# Fitting a nanobody to a prophage amidase

How can a protein grip a surface where oily and polar groups lie side by side? The site considered here, built from loops and parts of helices, mixes tryptophan rings and aliphatic side chains with histidines, asparagines and charged groups. Covering the nonpolar parts releases water, but burying a polar group is costly unless it finds a new partner.

The target is the N-acetylmuramoyl-L-alanine amidase of prophage LambdaCh01, from Clostridium, possibly just one domain of it.

Target sequence: MYIINPNLKFRGLSYGNNPKMIILHHAEASDCSIQDIHSWHLNNGWSGCGYNYFIKKDGSIYKGRPGNAIGAHCLSYNSVSIGICTEGRFNIERMGEAQYNSLKELTRYLQNKYNINKIYAHSELNETDCPGKNFPLSKIKKEASSNLQNA

Starting nanobody: EVQLVESGGGLVQAGDSLRLSCTASGRTYEGSFMAWFRQAPGKEREFVSVIQLTRKLTDYADSVRGRFSISADSAKNTVYLQMNSLKPEDTAVYYCAVLRRFRNPGGNLLGQVDHWGQGTQVTVSS

Co-folded model of the target and the binder:
């Protein structure tokens, strides 16, 4: 698994994130880069990309906001989570195999790195439809539970 | 129609506190987000804080995190912004706003605002 560092320039981060869960998102954009997301979040008045990781449809994985920085992806949970964003609008499309395999591998990596056992969709924690009805939530949650059992 | 009235602005010294209020008239409380934005002289209007009225979920811009606190009193249709440890860079006109959505990939978050207040001036002297 290879994680690309896009060298994003953040405008002044707050630190002290204590990751206890992974939160799953879609970009709600069928074609975008992490640079696009970074620019959009700066224009909203945030410090830059609010997610810690971004997965393109081709399966490439990009590093976003540092894991020890407080995120900007889930109201009230930004200081206790790692946010994974996936390229797509999963209310109207479905996740491809390459992207899902990267999501699975990244989730396993982050569960081990931070000793995390809880995976949530954004919609389970906030009032939103993110990451979309076609997002493979049940499938990735089952993988996450299996990762914990193989201690 | 929805109208937003801000109050509580003023001139203070660095390190002081202020509490802004925003009272909404009309039907803004169900499923809505209320937010504070600010605009410093010569700068673009920027996000400060947001609250989801139903579940009281909150968030903050990094520049104010730990110093500012947003809250709501649903019975009074009022949202508050408690501003502590004020700095000269907090000097701005502060705007209350209502949004029906607070979306992850914004594009233009300002374009998602349904209603703006008239603004209240906060000036922090060194």
């Amino acid at each position: 698994m290879y994680i690309i560092n896009p060298n994003l320039k953040f405008r002044g981060l707050s630190y002290g994130n204590n990751p206890k869960m992974i939160i799953l998102h879609h970009a709600e954009a069928s074609d975008c880069s992490i640079q696009d997301i970074h620019s959009w979040h700066l224009n909203n008045g945030w410090s830059g990309c609010g997610y810690n990781y971004f997965i393109k449809k081709d399966g490439s994985i990009y590093k976003g906001r540092p894991g020890n920085a407080i995120g900007a992806h889930c109201l009230s949970y930004n200081s206790v989570s790692i946010g994974i964003c996936t390229e797509g609008r999963f209310n109207i499309e479905r996740m491809g195999e390459a992207q899902y395999n990267s999501l699975k591998e990244l989730t396993r990596y982050l569960q081990n790195k931070y000793n995390i056992n809880k995976i949530y969709a954004h919609s389970e924690l906030n009032e939103t439809d993110c990451p979309g009805k076609n997002f493979p939530l049940s499938k990735i949650k089952k993988e996450a539970s299996s990762n914990l059992q193989n201690a | 129609e929805v109208q937003l009235v801000e109050s509580g602005g003023g001139l203070v010294q660095a390190g002081d506190s202020l509490r802004l209020s925003c009272t909404a008239s009309g039907r803004t409380y169900e499923g809505s987000f209320m937010a504070w934005f600010r605009q410093a002289p010569g700068k673009e209007r920027e996000f400060v804080s947001v609250i989801q009225l139903t579940r009281k979920l909150t968030d903050y811009a990094d520049s104010v995190r730990g110093r500012f606190s947003i809250s709501a009193d649903s019975a009074k249709n009022t949202v508050y912004l408690q501003m502590n440890s004020l700095k000269p860079e907090d000097t701005a006109v502060y705007y209350c706003a209502v949004l029906r959505r607070f979306r992850n990939p914004g594009g233009n978050l300002l374009g998602q605002v349904d209603h703006w207040g008239q603004g209240t001036q906060v000036t922090v002297s060194s």

All structures and binding effects here are computed, and only experiments could confirm them. Residues are numbered sequentially along each chain, not by an antibody scheme. Each step mutates the parent, meaning the best binder so far, mostly in its binding loops, CDR1 to CDR3. The starting design has no reliably modelled position on the target.

## Step 1

The binder takes Arg55→Tyr and Leu57→Ile in CDR2, with Phe102→Leu and Leu109→Ile in CDR3. None of the old residues has a known partner. Is this set likely to strengthen binding?

No, it probably weakens it, and the parent stays. The variant also lacks a dependable pose. Trading a charge for a ring and reshaping nonpolar side chains evidently supplies no anchor here.

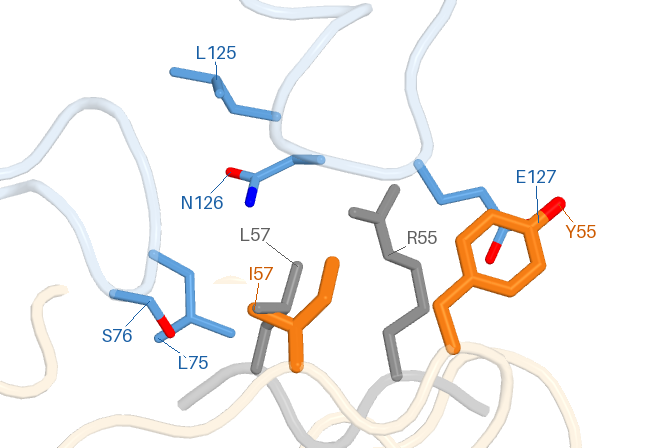
Leu57→Ile and Arg55→Tyr near target Leu75, Ser76 and Leu125 to Glu127, with old side chains gray, new ones orange and target residues blue. Dashes in these pictures mark polar contacts in a single prediction; the text follows the consensus of the predictions, so the two can differ.

## Step 2

Thr58→Leu and Asp59→Trp make CDR2 more hydrophobic, while Leu109→Arg adds charge to CDR3, all at positions without established contacts. Does predicted binding go up, go down or stay flat?

Down, so the set is dropped. The variant's placement remains uncertain. Extra nonpolar surface pays only if it meets a matching patch, and nothing shows that it does.

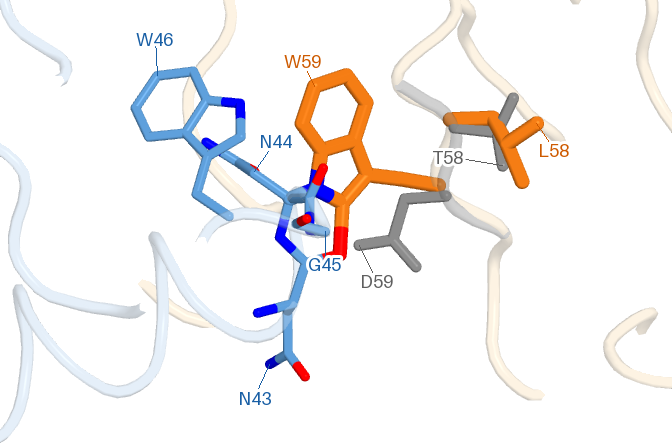
Asp59→Trp and Thr58→Leu near target Asn43 to Trp46, with the old binder laid onto the new pose.

## Step 3

Leu57→Asp puts an acid in CDR2, and Phe102→Tyr and Gly107→Ser add hydroxyls to CDR3. What the old residues touch is unknown. Would you expect these mutations to help the binder engage the target?

No, they should hinder engagement, and the parent stands. No convincing interface forms. The new polar groups may give up water without finding partners, though no contacts are available to show this.

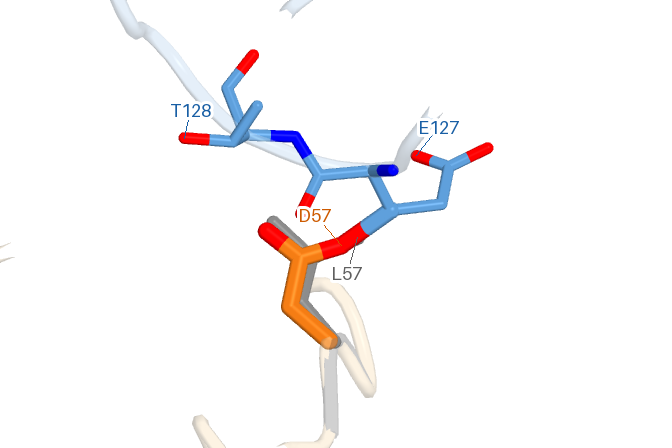
Leu57→Asp near target Glu127 and Thr128, with the old binder laid onto the new pose.

## Step 4

Leu57→Arg, Thr58→His and Asp59→Asn shift CDR2 toward positive charge, and Asn104→Leu removes an amide from CDR3. None starts from a defined contact. Is the interaction likely to be reinforced?

No, it is likely undermined, and the mutations are discarded. The binder still has no clear seat, so the loss cannot be assigned to the charge or to the leucine.

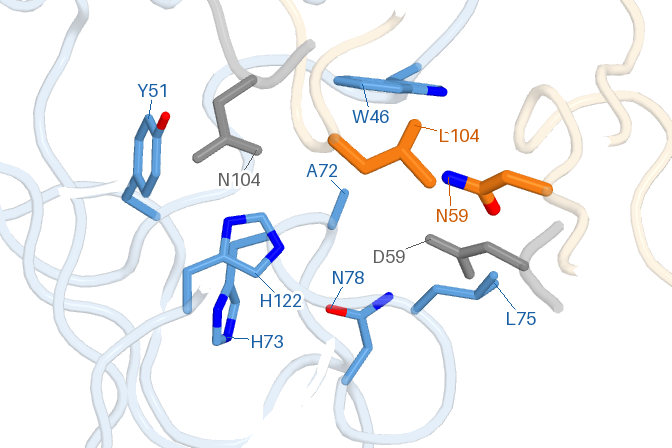
Asn104→Leu and Asp59→Asn near target Trp46, His73, Leu75 and Asn78.

## Step 5

Gln52→His replaces a flexible CDR2 amide, whose partners are unknown, with an imidazole ring. Is it likely to strengthen binding?

No, it probably weakens it, so glutamine stays. Histidine can both pack and hydrogen bond, but this variant has no trustworthy pose, and contacts cannot explain the decline.

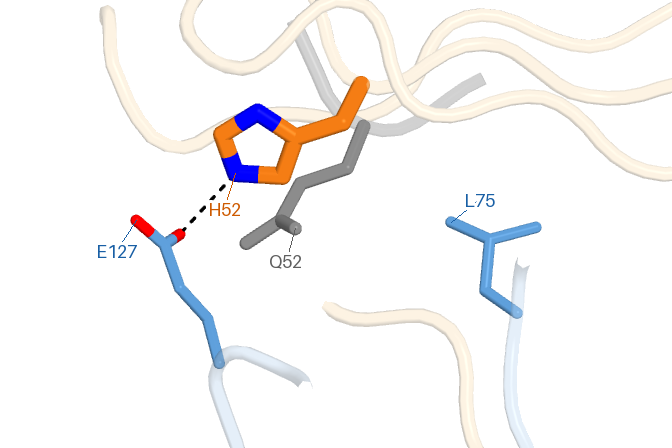
Gln52→His near target Leu75 and Glu127.

## Step 6

CDR2 takes Leu57→Asn, Thr58→Ile and Asp59→Pro, and CDR3 takes Arg101→Ile, again with no original contacts to go on. Is predicted binding up, down or flat?

Down, and the parent is unchanged. The docking stays unresolved. Proline removes a backbone hydrogen-bond donor and could distort CDR2, but that is only one possible cause.

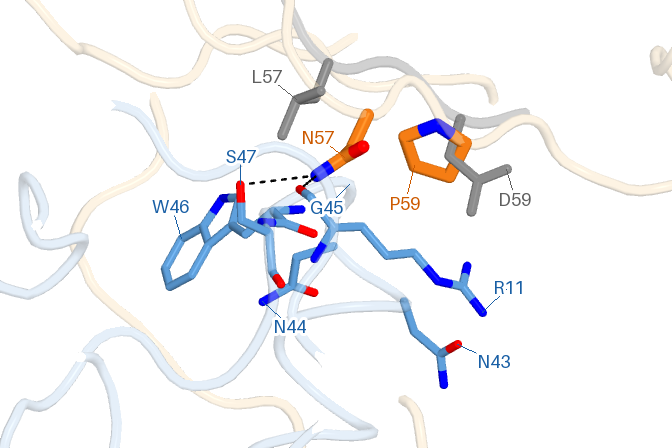
Leu57→Asn and Asp59→Pro near target Arg11 and Asn43 to Ser47, with the old binder laid onto the new pose.

## Step 7

Glu30→Ser and Phe33→Tyr in CDR1 join Gln52→His in CDR2 and Asn104→Tyr in CDR3. The old side chains have no assignable partners. Would you expect this combination to help engagement?

No, it should hinder it, and nothing carries forward. Tyrosines offer both a packing surface and a hydroxyl, yet in this company they yield no credible pose.

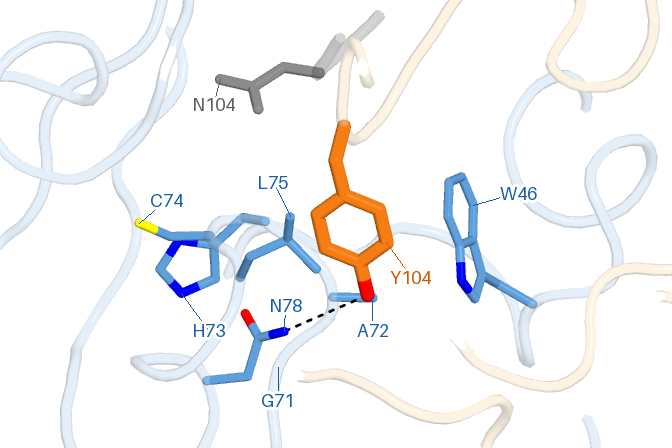
Asn104→Tyr near target Trp46, Gly71 to Leu75 and Asn78, with the old binder laid onto the new pose.

## Step 8

Asp59→Thr exchanges a CDR2 carboxylate of unknown role for a small, neutral, branched side chain. Is the interaction likely to be reinforced?

No, it is likely undermined, and aspartate remains. Because the mutation comes alone, this parent appears to prefer aspartate to threonine, but neither design is placed well enough to say why.

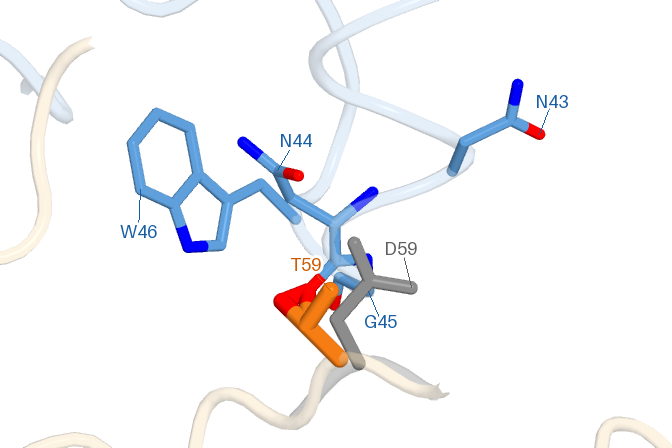
Asp59→Thr near target Asn43 to Trp46, with the old binder laid onto the new pose.

## Step 9

Gln52→Phe, Thr54→Trp and Thr58→Pro put rings into CDR2, while Gly107→Arg adds a long cation to CDR3. None of these positions has a settled contact. Is the set likely to strengthen binding?

No, it probably weakens it, and the parent is retained. No firm binding mode emerges, which suggests that adding aromatic bulk is not enough in itself.

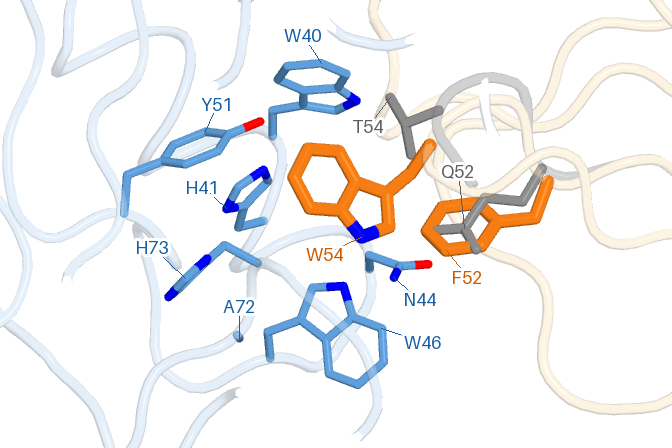
Gln52→Phe and Thr54→Trp near target Trp40, His41, Trp46 and His73, with the old binder laid onto the new pose.

## Step 10

Pro105→Ile frees the CDR3 backbone from a proline ring with no identified partner. Up, down or flat for predicted binding?

Down, so proline stays. Isoleucine's branched side chain may suit the loop's shape poorly, but without a reliable complex this is conjecture.

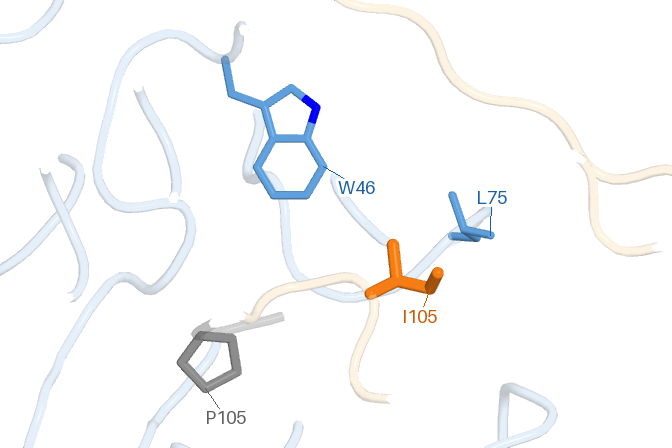
Pro105→Ile near target Trp46 and Leu75, with the old binder laid onto the new pose.

## Step 11

Phe33→Tyr in CDR1 comes with Asn104→Tyr and Gly107→Phe in CDR3, all at positions with no defined contacts. Would you expect them to help the binder engage the target?

Yes, they should help, and this variant becomes the parent. It adopts a well-defined pose. Binder Tyr104 nestles against target Trp46, Ala72, His73, Cys74 and Leu75 and hydrogen bonds to Asn78, a setting that suits a ring with a polar tip. Binder Tyr33 rests on target Leu75 and hydrogen bonds to the backbone of Glu127, while binder Phe107 meets target Trp40.

Both tyrosines were present in step 7, so their value apparently depends on context. Phe107 may complete the grip, but this variant also keeps the binder's Glu30 and Gln52, so no single mutation earns the credit.

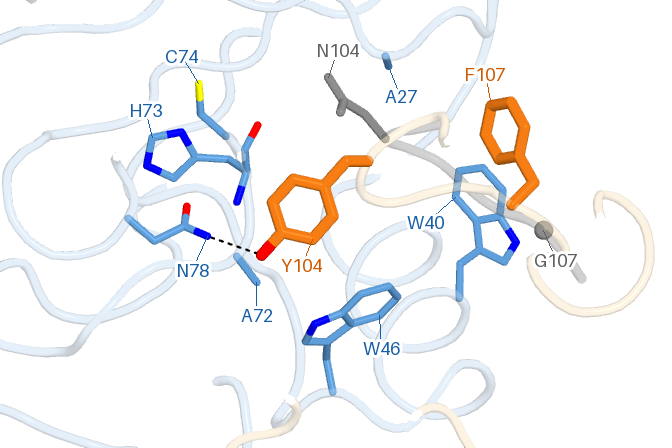
Asn104→Tyr and Gly107→Phe near target Trp40, Trp46, Ala72 to Cys74 and Asn78.

## Step 12

The mutations are Leu57→Arg in CDR2 and Arg101→Lys, Phe107→Leu and Leu110→Pro in CDR3. In the parent, Leu57 lies against target Leu75 and Asn126, and Phe107 against target Trp40. Binder Arg101 and Leu110 only graze target Asp129 and Asn44, respectively. Is the interaction likely to be reinforced?

No, it is likely undermined severely, and the parent stays. The defined pose is lost. Putting a charge beside target Leu75 and removing the ring from target Trp40 are plausible causes, though the new proline could also bend CDR3.

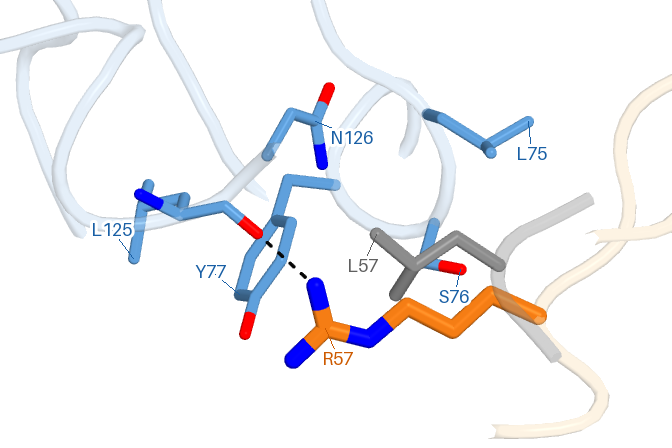
Leu57→Arg near target Leu75 to Tyr77, Leu125 and Asn126.

## Step 13

Leu57→Ala and Phe107→Leu shrink the side chains that cover target Leu75 and Trp40. Arg101→Tyr alters a marginal contact with target Asp129, and Gly106→Asn changes a residue whose backbone hydrogen bonds to target Asn44. Is this likely to strengthen binding?

No, it probably weakens it greatly, and the set is rejected. The binder can no longer be placed with confidence. As in step 12, Leu57 and Phe107 go together, which points to lost packing without separating their roles.

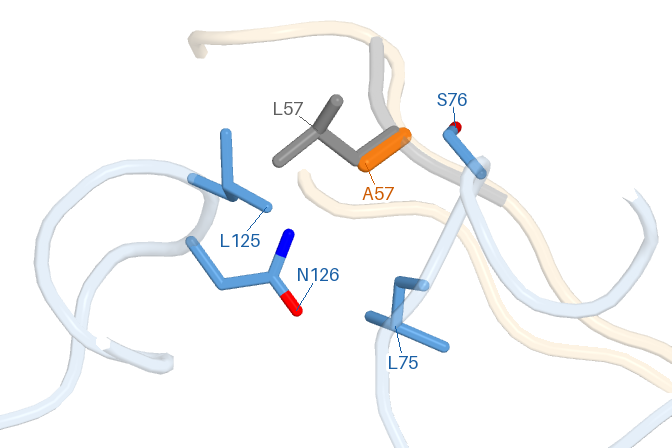
Leu57→Ala near target Leu75, Ser76, Leu125 and Asn126.

## Step 14

Tyr33→Trp enlarges the ring on target Leu75, and Tyr104→Ala strips away the one between target Trp46 and His73. Phe107→Tyr adds a hydroxyl by target Trp40, and Asn108→Asp charges a residue that brushes target Asn44. Does predicted binding go up, go down or stay flat?

Far down, so the parent holds. No dependable pose survives. Alanine can replace neither Tyr104's broad packing nor its hydrogen bond to target Asn78, making it the leading suspect, although it is not tested alone.

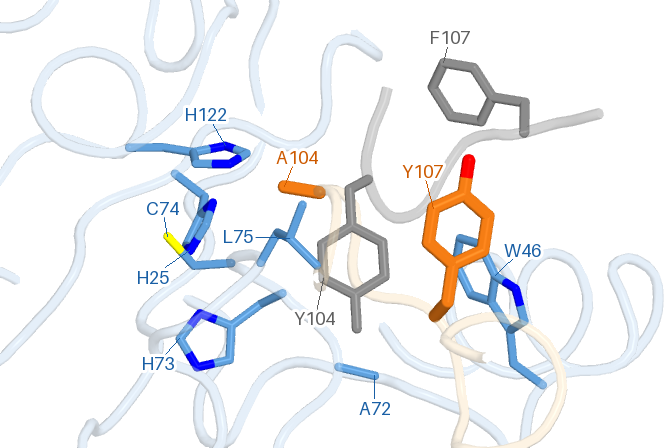
Tyr104→Ala and Phe107→Tyr near target His25, Trp46, Ala72 to Leu75 and His122.

## Step 15

Tyr33→Arg replaces the CDR1 residue that lies on target Leu75 and hydrogen bonds to the backbone of target Glu127. Would you expect it to help engagement?

No, it should hinder engagement badly, and tyrosine stays. This mutation alone leaves the pose unresolved. Pairing arginine with the nearby glutamate looks attractive on paper, but a flexible, charged chain probably covers the leucine less well than a ring does.

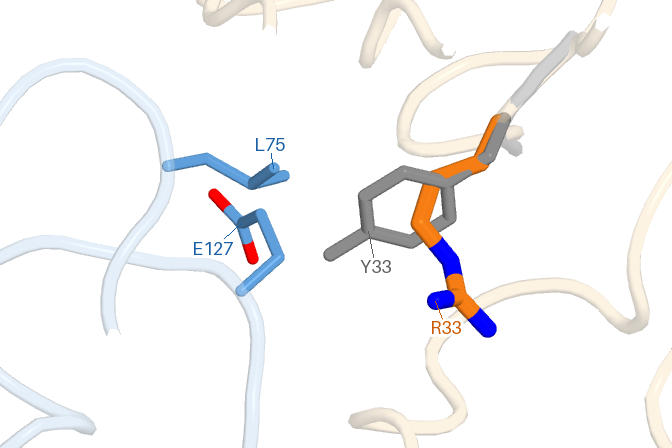
Tyr33→Arg near target Leu75 and Glu127, with the variant laid onto the earlier design's pose.

## Step 16

Gly106→Pro restricts a flexible CDR3 position whose backbone hydrogen bonds to target Asn44. Is the interaction likely to be reinforced?

Yes, it is likely reinforced strongly, and the variant becomes the parent. Pro106 keeps that hydrogen bond and adds packing against target Trp46. Binder Arg103 gains a hydrogen bond to the backbone of target Ala27, and binder Pro105 now meets target His73. In exchange, binder Phe102 leaves target Trp46, and binder Tyr33 loses its bond to target Glu127.

The gain belongs to this one mutation. Proline plausibly holds the loop near its bound shape, reducing the cost of ordering it, while offering a nonpolar surface to the target's tryptophan.

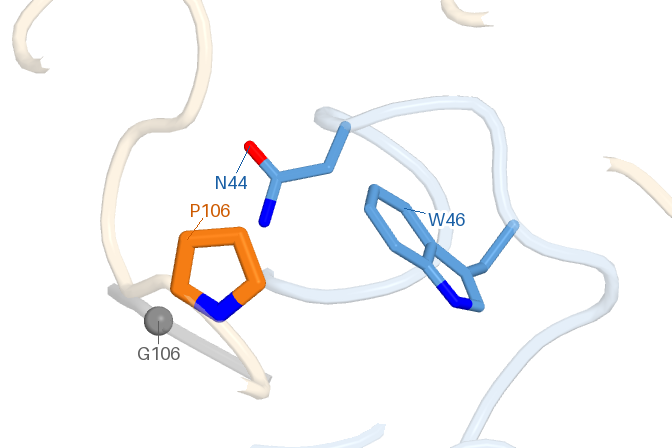
Gly106→Pro near target Asn44 and Trp46.

## Step 17

Tyr33→Arg changes the ring on target Leu75, and Thr58→Ala trims a CDR2 residue whose backbone hydrogen bonds with target Ser76. Tyr104→Phe removes the hydroxyl from the residue bonded to target Asn78. Pro105→Ile replaces a ring lying against target His41, Tyr51 and His73. Is the set likely to strengthen binding?

No, it probably weakens it sharply, and the parent is kept. The placement becomes unreliable again. Tyr33→Arg was enough to cause such a loss in step 15, so this result says little about whether Tyr104 needs its hydroxyl.

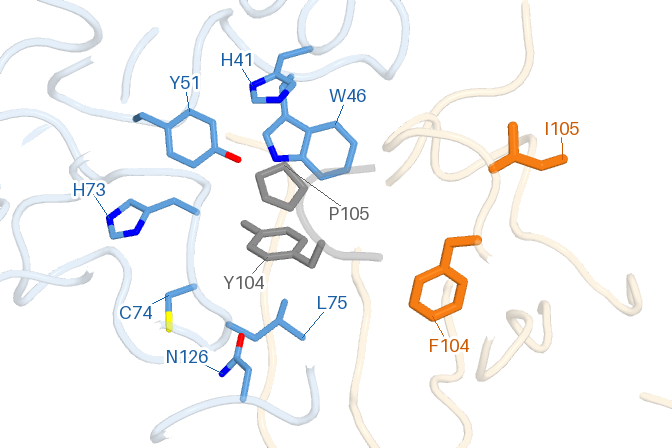
Tyr104→Phe and Pro105→Ile near target His41, Trp46, Tyr51 and His73 to Leu75, with the variant laid onto the earlier design's pose.

## Step 18

Thr28→Ile changes a CDR1 residue with no lasting target contact. Gln52→His and Asn108→Ser change residues that only skim target Glu127 and Asn44, respectively. Pro105→Gly removes the ring against target His41, Tyr51 and His73. Is predicted binding up, down or flat?

Up, and all four mutations are kept. Binder His52 now packs against target Glu127 and hydrogen bonds to it, a natural pairing of imidazole and carboxylate. Binder Ile28 still makes no steady contact, Ser108 only brushes target Asn44, and Gly105 lightly touches target Trp40 and Asn44.

CDR3 also resettles. Its Pro106 moves from target Trp46 to Trp40, and Phe102 returns to target Trp46. The backbone hydrogen bond to target Asn44 passes from Pro106 to Phe107, while Arg103 loses its bond to target Ala27.

Glycine may permit this adjustment, and histidine, unhelpful in step 5, may need an already seated binder to reach its partner. These simultaneous changes leave both ideas untested.

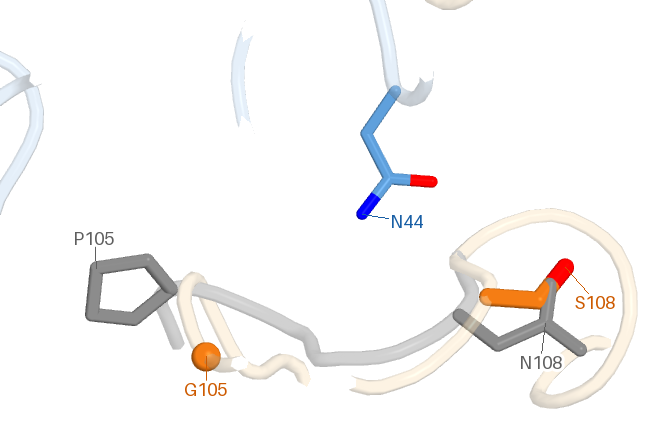
Pro105→Gly and Asn108→Ser near target Asn44, with the old binder laid onto the new pose.

## What this target wants

The design from step 18 is the best overall, with a confidently modelled interface and far better predicted binding than the start.

Final nanobody: EVQLVESGGGLVQAGDSLRLSCTASGRIYEGSYMAWFRQAPGKEREFVSVIHLTRKLTDYADSVRGRFSISADSAKNTVYLQMNSLKPEDTAVYYCAVLRRFRYGPFSLLGQVDHWGQGTQVTVSS

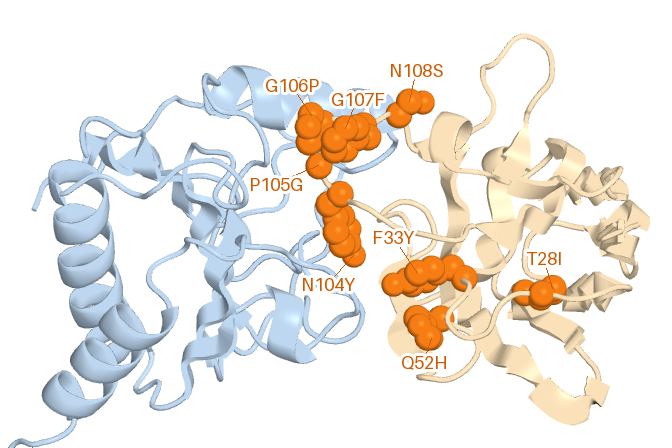
The final complex, with the target pale blue, the binder pale orange and side chains that differ from the start as orange spheres.

The predictions favor a binder that covers the target's Trp46 and Leu75 with rings and other nonpolar groups. Binder Tyr104 is central, contacting both, hydrogen bonding to target Asn78 and reaching target His41 through its backbone. Binder Tyr33 and Leu57 cover target Leu75, framework Phe47 covers target Trp46, and Phe102 touches both.

In CDR3, the models favor proline at 106, the only gain traced to a single mutation, with glycine accepted beside it. Phenylalanine at 107 belongs to every improved design, though it ends up against target Glu28 rather than Trp40. The backbones of binder Phe107 and Leu109 hold target Asn44.

Polar partners complete the modelled interface. Binder His52 pairs with target Glu127, Arg55 with the backbone of target Leu125, Asp59 with target Asn78, and the Thr58 backbone with target Ser76. Salt bridges join binder Arg103 to target Glu28 and binder Asp62 to target Arg65. Most of these pairings are not tested individually.

The clearest thing to avoid is arginine at binder position 33. With less certainty, since the changes come in groups, the predictions also disfavor shrinking Tyr104, shrinking or charging Leu57, and replacing Phe107 with leucine.